# Designing a binder for a NUDIX hydrolase, one round at a time

Our target was a NUDIX hydrolase from Kribbella, possibly a single domain of the full protein. NUDIX enzymes typically cleave nucleoside diphosphates linked to some other group. Every structure and every binding outcome described here came out of a computer model; none was measured.

Target sequence: MTDTPSALRHPGAADGERPRARHEYGVRIGAGAVLRPGATAAVLDGERLLLTRRSDNGEWCLPGGGIDPGERPAETAEREVLEETGLTVRATELLGVYSDPDIVVVYPDGNRVQILGVLFRAEIVAGTAGVSDEVTEIGWFTAAEAAELPVIANHVPLLPTAYGLAGPYFNRPA

The site was mixed in character. One target helix offered E75, E78, R79, L82 and E83, a row of charges with a greasy leucine among them. Beside it lay strand residues T88, R90 and V125. Further along, loops and strands contributed R18, R36, P37, G38 and Y107.

The binder was a small protein of 74 residues with three helices and a short aromatic tail.

Starting binder sequence: MSERQSRRDKAEYQRAKARLYALERQVAREYDEGGGGEDPELMARLNEALARTLRAKRDWFRTAPPSEMPDFFF

This is the structural model for those sequences.
Amino acid sequence: MTDTPSALRHPGAADGERPRARHEYGVRIGAGAVLRPGATAAVLDGERLLLTRRSDNGEWCLPGGGIDPGERPAETAEREVLEETGLTVRATELLGVYSDPDIVVVYPDGNRVQILGVLFRAEIVAGTAGVSDEVTEIGWFTAAEAAELPVIANHVPLLPTAYGLAGPYFNRPA
Amino acid sequence: MSERQSRRDKAEYQRAKARLYALERQVAREYDEGGGGEDPELMARLNEALARTLRAKRDWFRTAPPSEMPDFFF
Repeated sequence: MTDTPSALRHPGAADGERPRARHEYGVRIGAGAVLRPGATAAVLDGERLLLTRRSDNGEWCLPGGGIDPGERPAETAEREVLEETGLTVRATELLGVYSDPDIVVVYPDGNRVQILGVLFRAEIVAGTAGVSDEVTEIGWFTAAEAAELPVIANHVPLLPTAYGLAGPYFNRPA
Repeated sequence: MSERQSRRDKAEYQRAKARLYALERQVAREYDEGGGGEDPELMARLNEALARTLRAKRDWFRTAPPSEMPDFFF
């Protein structure tokens, strides 16, 4: 998964199709960007981790999104799981922080953003997982299965921690 | 005016999200208190609030300025 195509379209926006954000890669190109905070959730059912598939580019990711003003980061992670999958979860543990200075998100208006993300362990409280307008597919994957998926670049290094196979993540170089 | 419509759509999304949030926390509290299982009435209200939030998000997405567009790259 080495290609970085531009985002295609937002789900459900056939009439008002809007350009999407895209990734750019380069050594510390985030030095020229603004940080934007987000939160993500690692939800395990047995050995299987919940992943969602983006409707705009077909890549898989941990459920999550931008922290809205007025939210605690754990609340963001819980809300995004609910919005994307229908599951009610509770964040129970901080698993790590991630921000890759070699990856910048470029919005259609030219704003350049380096993501600062917080990853939580989250446990299922209620509900049944299903797709939403924001995702085309959801799935429960073992670590071996996820290794074969096109997972977004920011989340690939998190997977061992998300599966409970490594300690807290904080962007140590390989 | 599309700007006025976008402000109204954003406000509806914020209201729907706030209610969804409150219900989600109530579900978590009742789970923590050992309620035995999902309360069907509470879950029905949660699902209604979720549906409202997703509709409002979709409506706002159509009118939102580019700098406010939803982003799933986190």

In the starting model, binder helix 1 ran along the target helix: Y13 hydrogen-bonded to E83, K17 paired with D68, L20 packed against L82, and Y21 met E75. D32, at the far end of that helix, formed a salt bridge with R90. Helix 2 added L50 against L82 and K57 with E83, and the tail residue F74 sat over R36, P37 and G38. Each round below changed the parent, meaning the best design so far.

## Round 1: P70K

The first mutation was P70K, in helix 3. P70 had no lasting contact with the target. Versus the parent, P70K was predicted to bind better, so it was carried forward.

In the new model, K70 made a hydrogen bond to R36 through its backbone and packed against Y107. Proline's backbone has fewer hydrogen-bonding options than lysine's, which may be why the swap helped. The whole pose also shifted: Y21 now packed against R79 instead of meeting E75, and R58 gained a salt bridge with E134. The benefit may not all belong to position 70.

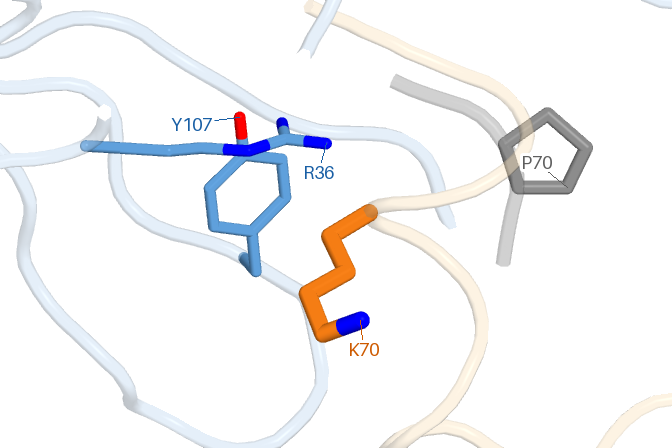
Close-up of P70K, with the old side chain in gray, the new one in orange, and target residues R36 and Y107 in blue. Throughout, dashed lines are the polar contacts of just the one model drawn; only those that persist from model to model count as bonds in the text.

## Round 2: L54F

Next came L54F, in the middle of helix 2. In the parent, L54 rested against target residues E134 and V135. The L54F mutant was predicted to bind the target less avidly than the parent, and the parent stayed.

F54 kept no steady contact of its own. Elsewhere, E38 let go of A126 and G127, and R58 lost its salt bridge with E134. Phenylalanine is bulkier than leucine, and the likely reading is that the extra size did not suit this spot.

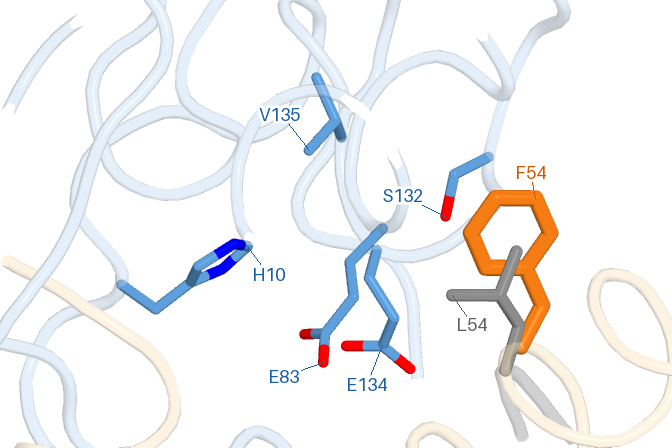
Close-up of L54F, with target residues H10, E83, S132, E134 and V135.

## Round 3: R62A

R62A cut a long, charged side chain in helix 2 down to a methyl group. In the parent, R62 only grazed the target's R18. It was R62A whose consequences for binding were tested here, and predicted binding worsened by a large margin. The mutation was dropped.

The model could not settle on a trustworthy placement for the mutant, so there were no new contacts to read. Alanine removes both the reach and the positive charge of arginine, but so light a touch on R18 does not explain so large a loss.

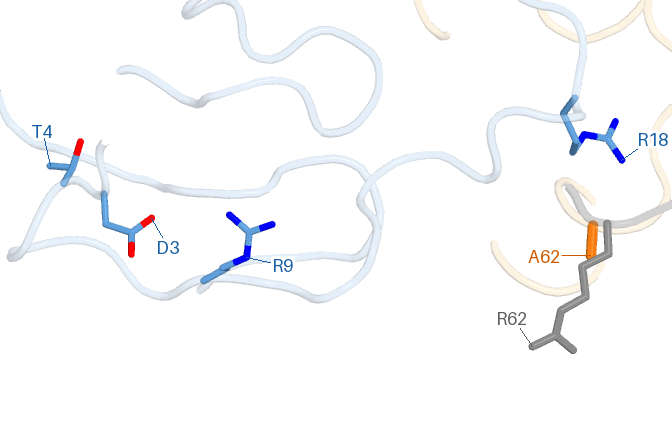
Close-up of R62A, with target residues D3, T4, R9 and R18.

## Round 4: T63I

T63I was next door in helix 2. T63 also made only slight contact with R18. The entry for T63I listed its predicted effect on binding as unfavorable, a plain loss, and the parent was kept.

I63 held no steady contact, and the pose moved. F61 came away from R18, R58 lost its salt bridge with E134, and K57 ended up near R79, which carries the same charge. Isoleucine is greasy where threonine has a hydroxyl, so it was probably a poorer neighbor for a charged arginine.

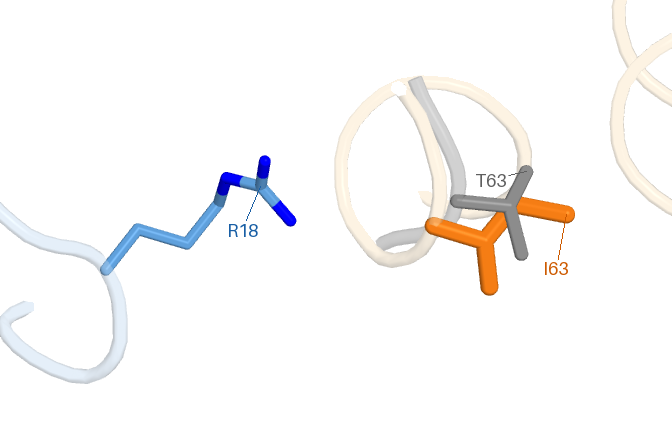
Close-up of T63I, with target residue R18.

## Round 5: D32E + T63S

This round carried two mutations. D32E, near the end of helix 1, lengthened an acid that formed a salt bridge with R90. T63S trimmed the residue that brushed R18. It was the D32E + T63S variant whose binding was assessed here, and that binding was predicted to be stronger than the parent's. Both mutations were carried forward.

The contacts were surprising. E32 itself had no steady partner in this model, while E24, one face along the same helix, picked up a salt bridge with R90. S63 touched R18 as lightly as threonine had. The negative charge near R90 was thus kept, which may have helped, but the two changes were never separated.

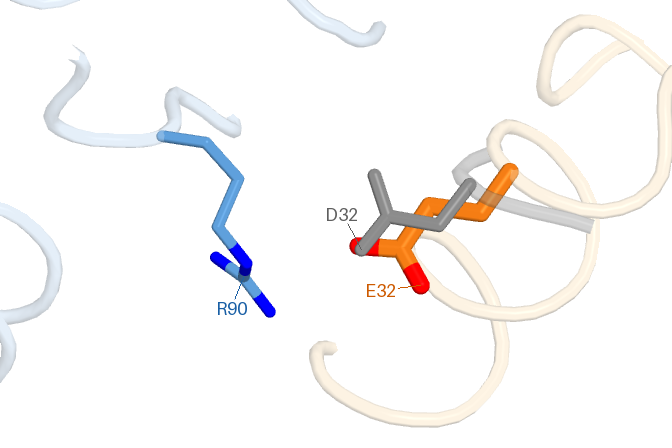
Close-up of D32E, with target residue R90.

## Round 6: Y21H + W60R

Two mutations came together again. Y21H replaced the helix 1 tyrosine that packed against R79, and W60R replaced a helix 2 tryptophan with no steady target contact. Re: Y21H + W60R on this binder, the prediction was that it would bind the target far more loosely. The parent stayed.

No reliable pose emerged, so the new side chains cannot be placed. Histidine is smaller than tyrosine and may have covered R79 less well, but W60R could equally have contributed.

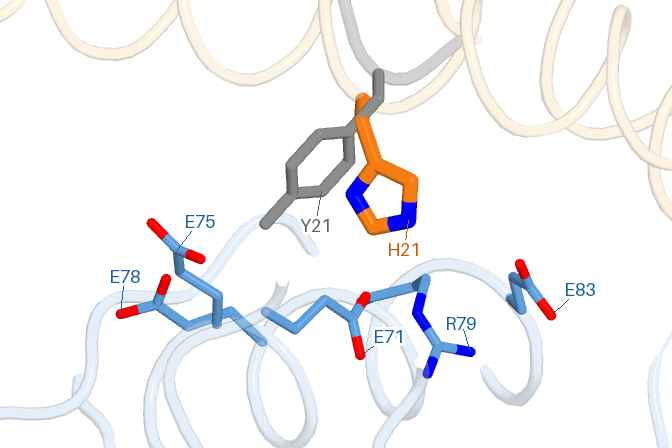
Close-up of Y21H, with target residues E71, E75, E78, R79 and E83.

## Round 7: Y21N

Y21N changed position 21 alone. The parent's tyrosine still lay against R79. Versus the parent, Y21N was predicted to bind much worse, and it was not kept.

N21 only skimmed E71 and R79, and R58 lost its salt bridge with E134. Asparagine is polar but short and has no ring, so it probably could not replace the broad surface that tyrosine laid over the arginine.

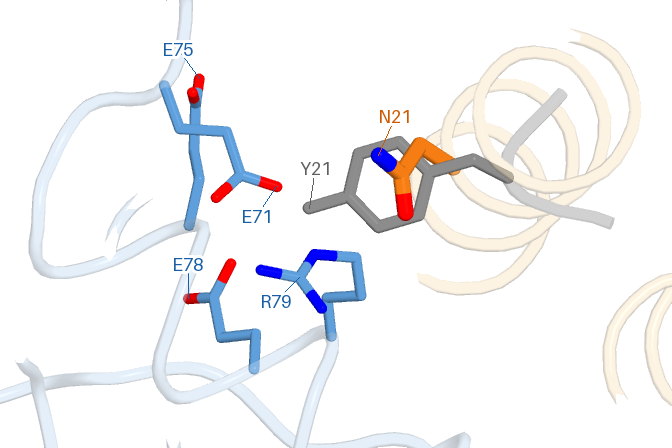
Close-up of Y21N, with target residues E71, E75, E78 and R79.

## Round 8: E24K

E24K reversed a charge on helix 1. E24 packed against L82 and T88 and held the salt bridge with R90. The E24K mutant was expected to bind the target less avidly than the parent, a plain step down, so E24 remained.

K24 was far from idle: it packed against E78, L82 and T88 and formed a salt bridge with E78. R62 even gained a partner in D15. What disappeared was the bond to R90, and lysine has the same charge as that arginine. The new pairing apparently did not make up for the old one.

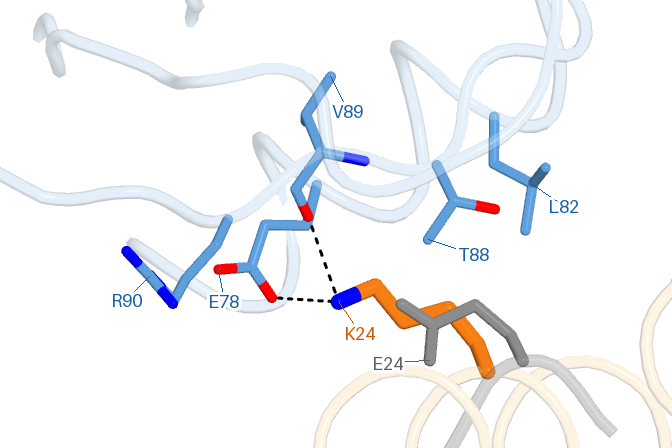
Close-up of E24K, with target residues E78, L82, T88, V89 and R90.

## Round 9: Y13R

Y13R sat near the start of helix 1, where Y13 hydrogen-bonded to E83. It was Y13R whose consequences for binding were examined here, and predicted binding worsened sharply. The parent kept its tyrosine.

On charge alone, arginine opposite a glutamate looks reasonable. But the model gave no pose worth trusting, so it is unknown whether R13 reached E83 at all. The contacts leave this loss unexplained.

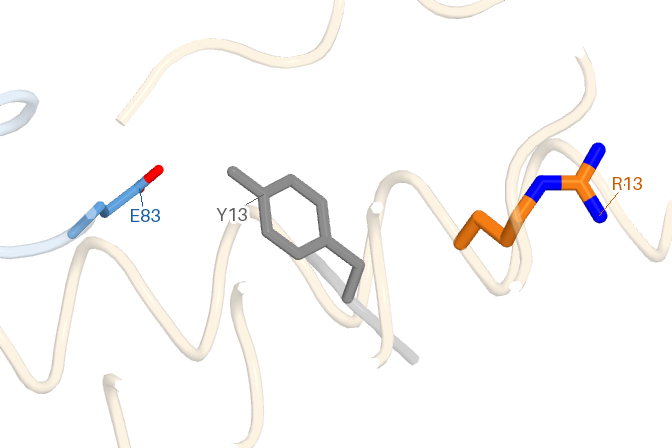
Close-up of Y13R, with target residue E83.

## Round 10: Y21D

Y21D returned to the tyrosine over R79, this time with an acid. The entry for Y21D listed its predicted effect on binding as unfavorable, and heavily so. The parent stood.

Again there was no dependable pose. Aspartate has the opposite charge to R79, but it is small, lacks a ring, and sits in a neighborhood that also holds the acids E75 and E78. Lost size and added negative charge are both plausible culprits.

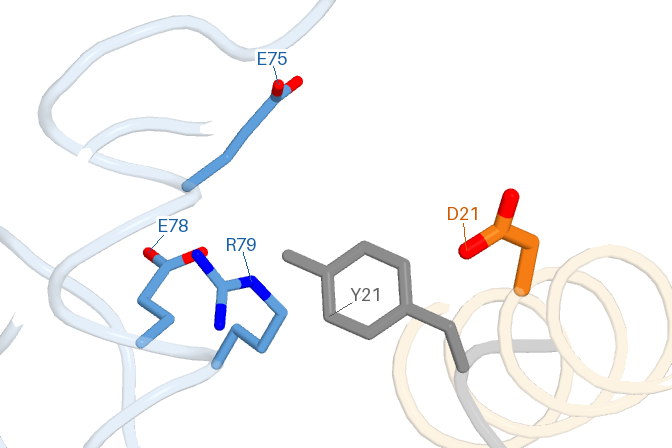
Close-up of Y21D, with target residues E75, E78 and R79.

## Round 11: S63T + F73L

S63T put threonine back at position 63, where serine barely met R18. F73L altered the tail, where F73 packed against R20, A21 and D56 while its backbone hydrogen-bonded to R36 and Y107. It was the S63T + F73L variant whose binding was assessed here, and that binding was predicted to be far weaker than the parent's. Neither mutation was kept.

L73 still packed against R20 and A21, and now Y107, but it lost D56 and the backbone bond to R36. T63 had no steady contact. Leucine lacks phenylalanine's flat ring, a possible reason for the loss, though the pair cannot be untangled.

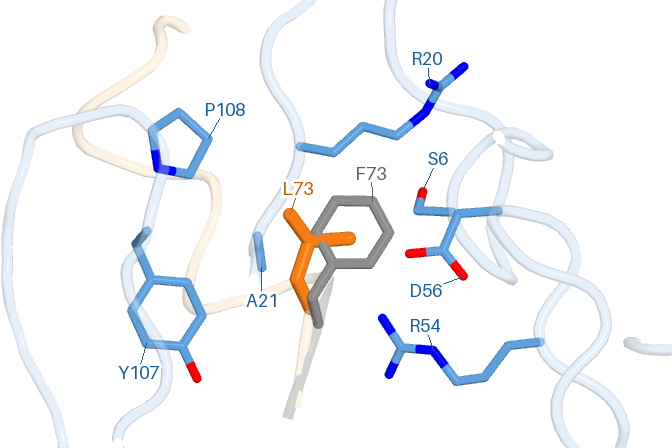
Close-up of F73L, with target residues S6, R20, A21, R54, D56, Y107 and P108.

## Round 12: R55W

R55W placed a large aromatic on helix 2, where R55 had only brushed E134. Re: R55W on this binder, the prediction was looser binding to the target. The parent remained.

W55 found a surface, packing against A174, but the binder as a whole sat in a different pose. The bulk of tryptophan may have favored that rearrangement. A new contact is no gain if the rest of the interface moves to accommodate it.

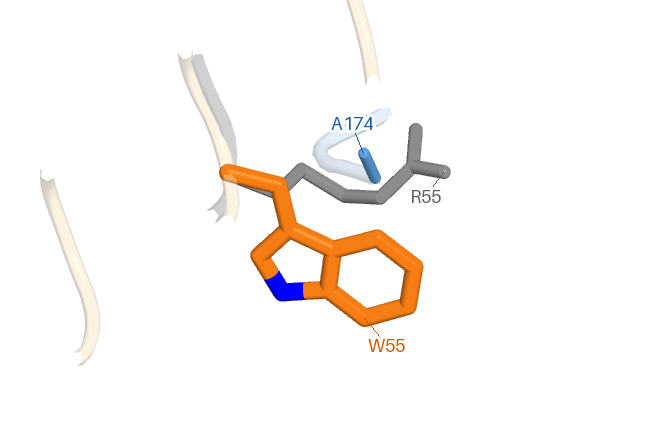
Close-up of R55W, with target residue A174.

## Round 13: A28I

A28I enlarged a small residue on helix 1. A28 made only faint contact with R90 and V125. Versus the parent, A28I was predicted to bind much better, and it became part of the new parent.

I28 packed against T88 and R90. Around it, Y21 went back to hydrogen-bonding with E75, and E24 exchanged its salt bridge with R90 for packing on E78 and a hydrogen bond to the backbone of R79. Isoleucine offers far more greasy surface than alanine, and here it probably filled space that had been poorly used.

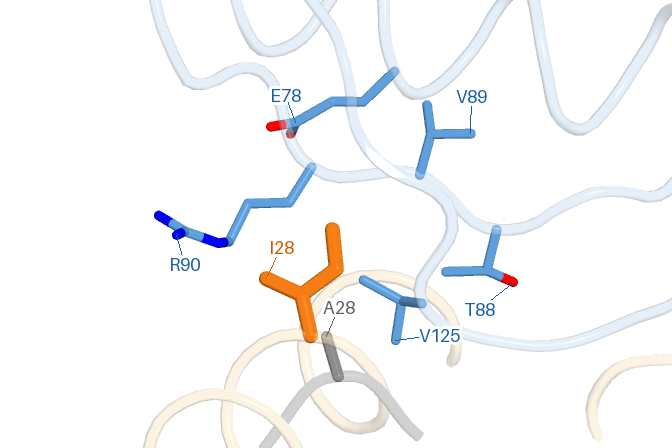
Close-up of A28I, with target residues E78, T88, V89, R90 and V125.

## Round 14: D71E

D71E made an acid in helix 3 one carbon longer. D71 had lightly touched R36. The D71E mutant was predicted to bind the target just about as the parent did, so the parent was left unchanged.

E71 came near D68, an acid like itself. K70 packed against R36 and R25 paired with E78, while L46 left L82 and F74 left P37. The charge was the same and the size nearly so, and the small gains and losses may simply have balanced.

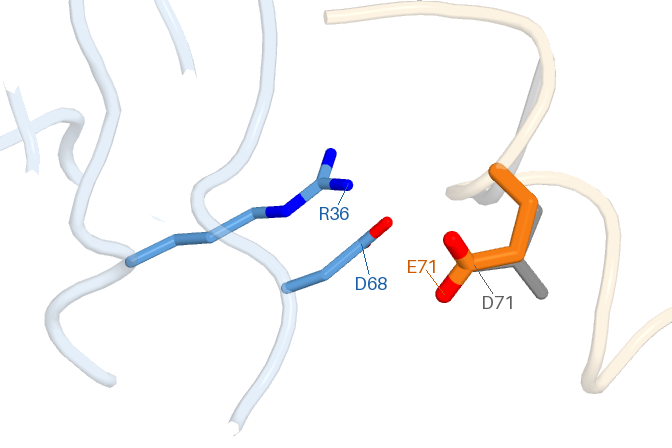
Close-up of D71E, with target residues R36 and D68.

## Round 15: Y31Q + L54Y

Y31Q changed a helix 1 tyrosine that packed against E123 and V125. L54Y changed the helix 2 leucine resting on E134 and V135. It was Y31Q + L54Y whose consequences for binding were tested here, and predicted binding worsened. The parent stayed.

Q31 kept V125 but lost E123. Y54 actually gained contacts, packing against E83, E134 and V135 and hydrogen-bonding to the backbone of E83, while L50 came off L82. Glutamine has no ring to spread over the surface, which may have cost something, but the blame cannot be divided.

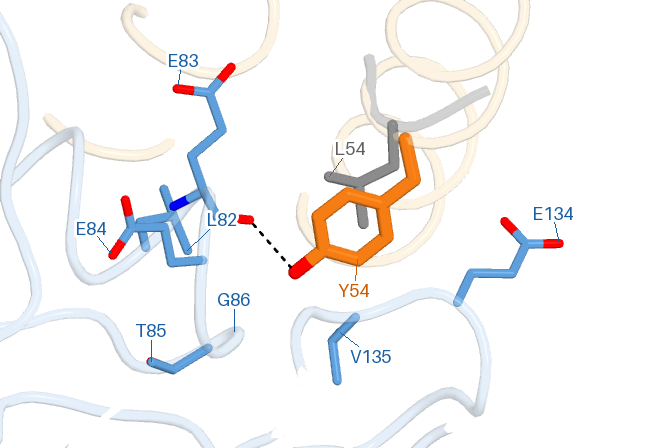
Close-up of L54Y, with target residues L82, E83, E84, T85, G86, E134 and V135.

## Round 16: R58V

R58V removed a charge from helix 2. R58 packed against L8 and formed a salt bridge with E134. The entry for R58V listed its predicted effect on binding as unfavorable, by a wide margin, and the arginine was retained.

V58 barely reached D133. Valine is short and uncharged, so it could not pair with E134, and the loss of that salt bridge is the likeliest reason.

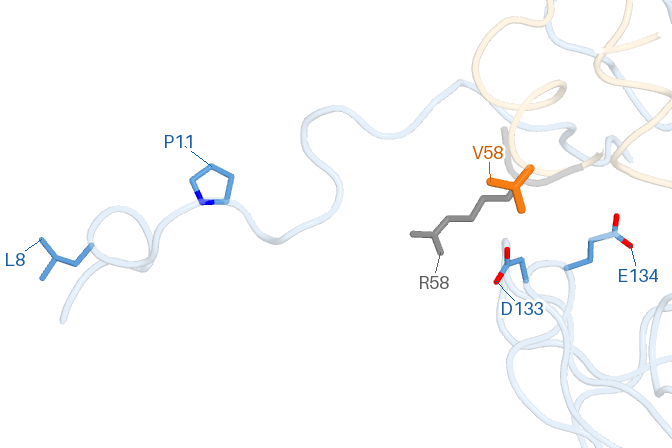
Close-up of R58V, with target residues L8, P11, D133 and E134.

## Round 17: E32H + F61D

E32H altered helix 1, where E32 by now packed against R90 and formed a salt bridge with it. F61D altered helix 2, where F61 packed against P11, G12, D15 and R18 and its backbone hydrogen-bonded to R18. It was the E32H + F61D variant whose binding was assessed here, and that binding was predicted to be far weaker than the parent's. Both mutations were dropped.

H32 only grazed R90, and D61 kept the backbone bond but none of the packing. R62 also lost its salt bridge with D15. An acid and a broad aromatic had both gone, and either loss could matter.

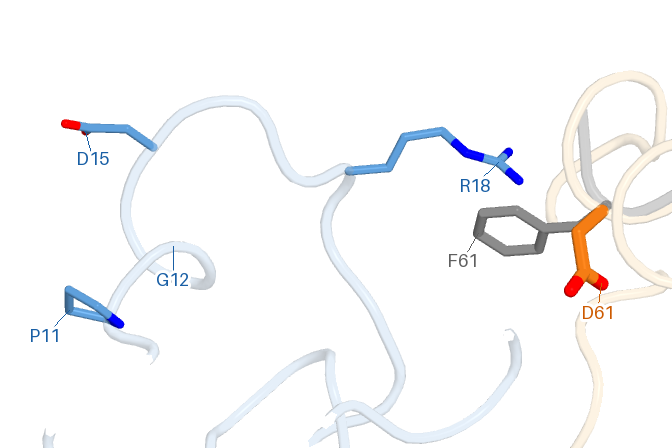
Close-up of F61D, with target residues P11, G12, D15 and R18.

## The design that came through

The best design carried P70K, D32E, T63S and A28I, and was predicted to bind far better than the start.

Final binder sequence: MSERQSRRDKAEYQRAKARLYALERQVIREYEEGGGGEDPELMARLNEALARTLRAKRDWFRSAPPSEMKDFFF

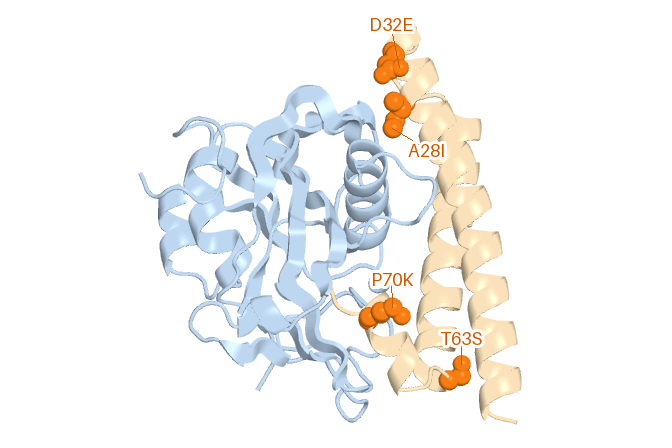
The whole final complex, with the target in pale blue, the binder in pale orange, and the side chains that differ from the start as orange spheres.

## What this target wants from a binder

The predictions favor a helix 1 that lies along the target helix with tyrosines at 13 and 21. Every replacement tried at those two positions was heavily unfavorable, although Y21H came with a second change. Position 28 wants greasy bulk against T88 and R90: A28I, tested alone, gave the largest predicted gain. An acid suits position 24, and probably position 32, facing the positive charge of R90; the evidence at 32 comes only from paired changes.

On helix 2, the predictions favor arginine at 58 to meet E134, and arginine at 62, which pairs with D15 in the final model. Leucine seems best at 54, since phenylalanine alone was worse and tyrosine did no better in a pair. Position 63 appears to prefer something small and polar to isoleucine. Aromatics at 61 and 73 look valuable, but each was tested only alongside another mutation. Lysine at 70 is favored over proline, while 71 tolerates either acid.

What to avoid, then, is shrinking the tyrosines, stripping charge from the arginines that meet acids, placing positive charge opposite R90, and adding bulk that shifts the pose, as R55W may have done. K24 and Y54 also teach caution: both made new contacts in models that were predicted to bind worse.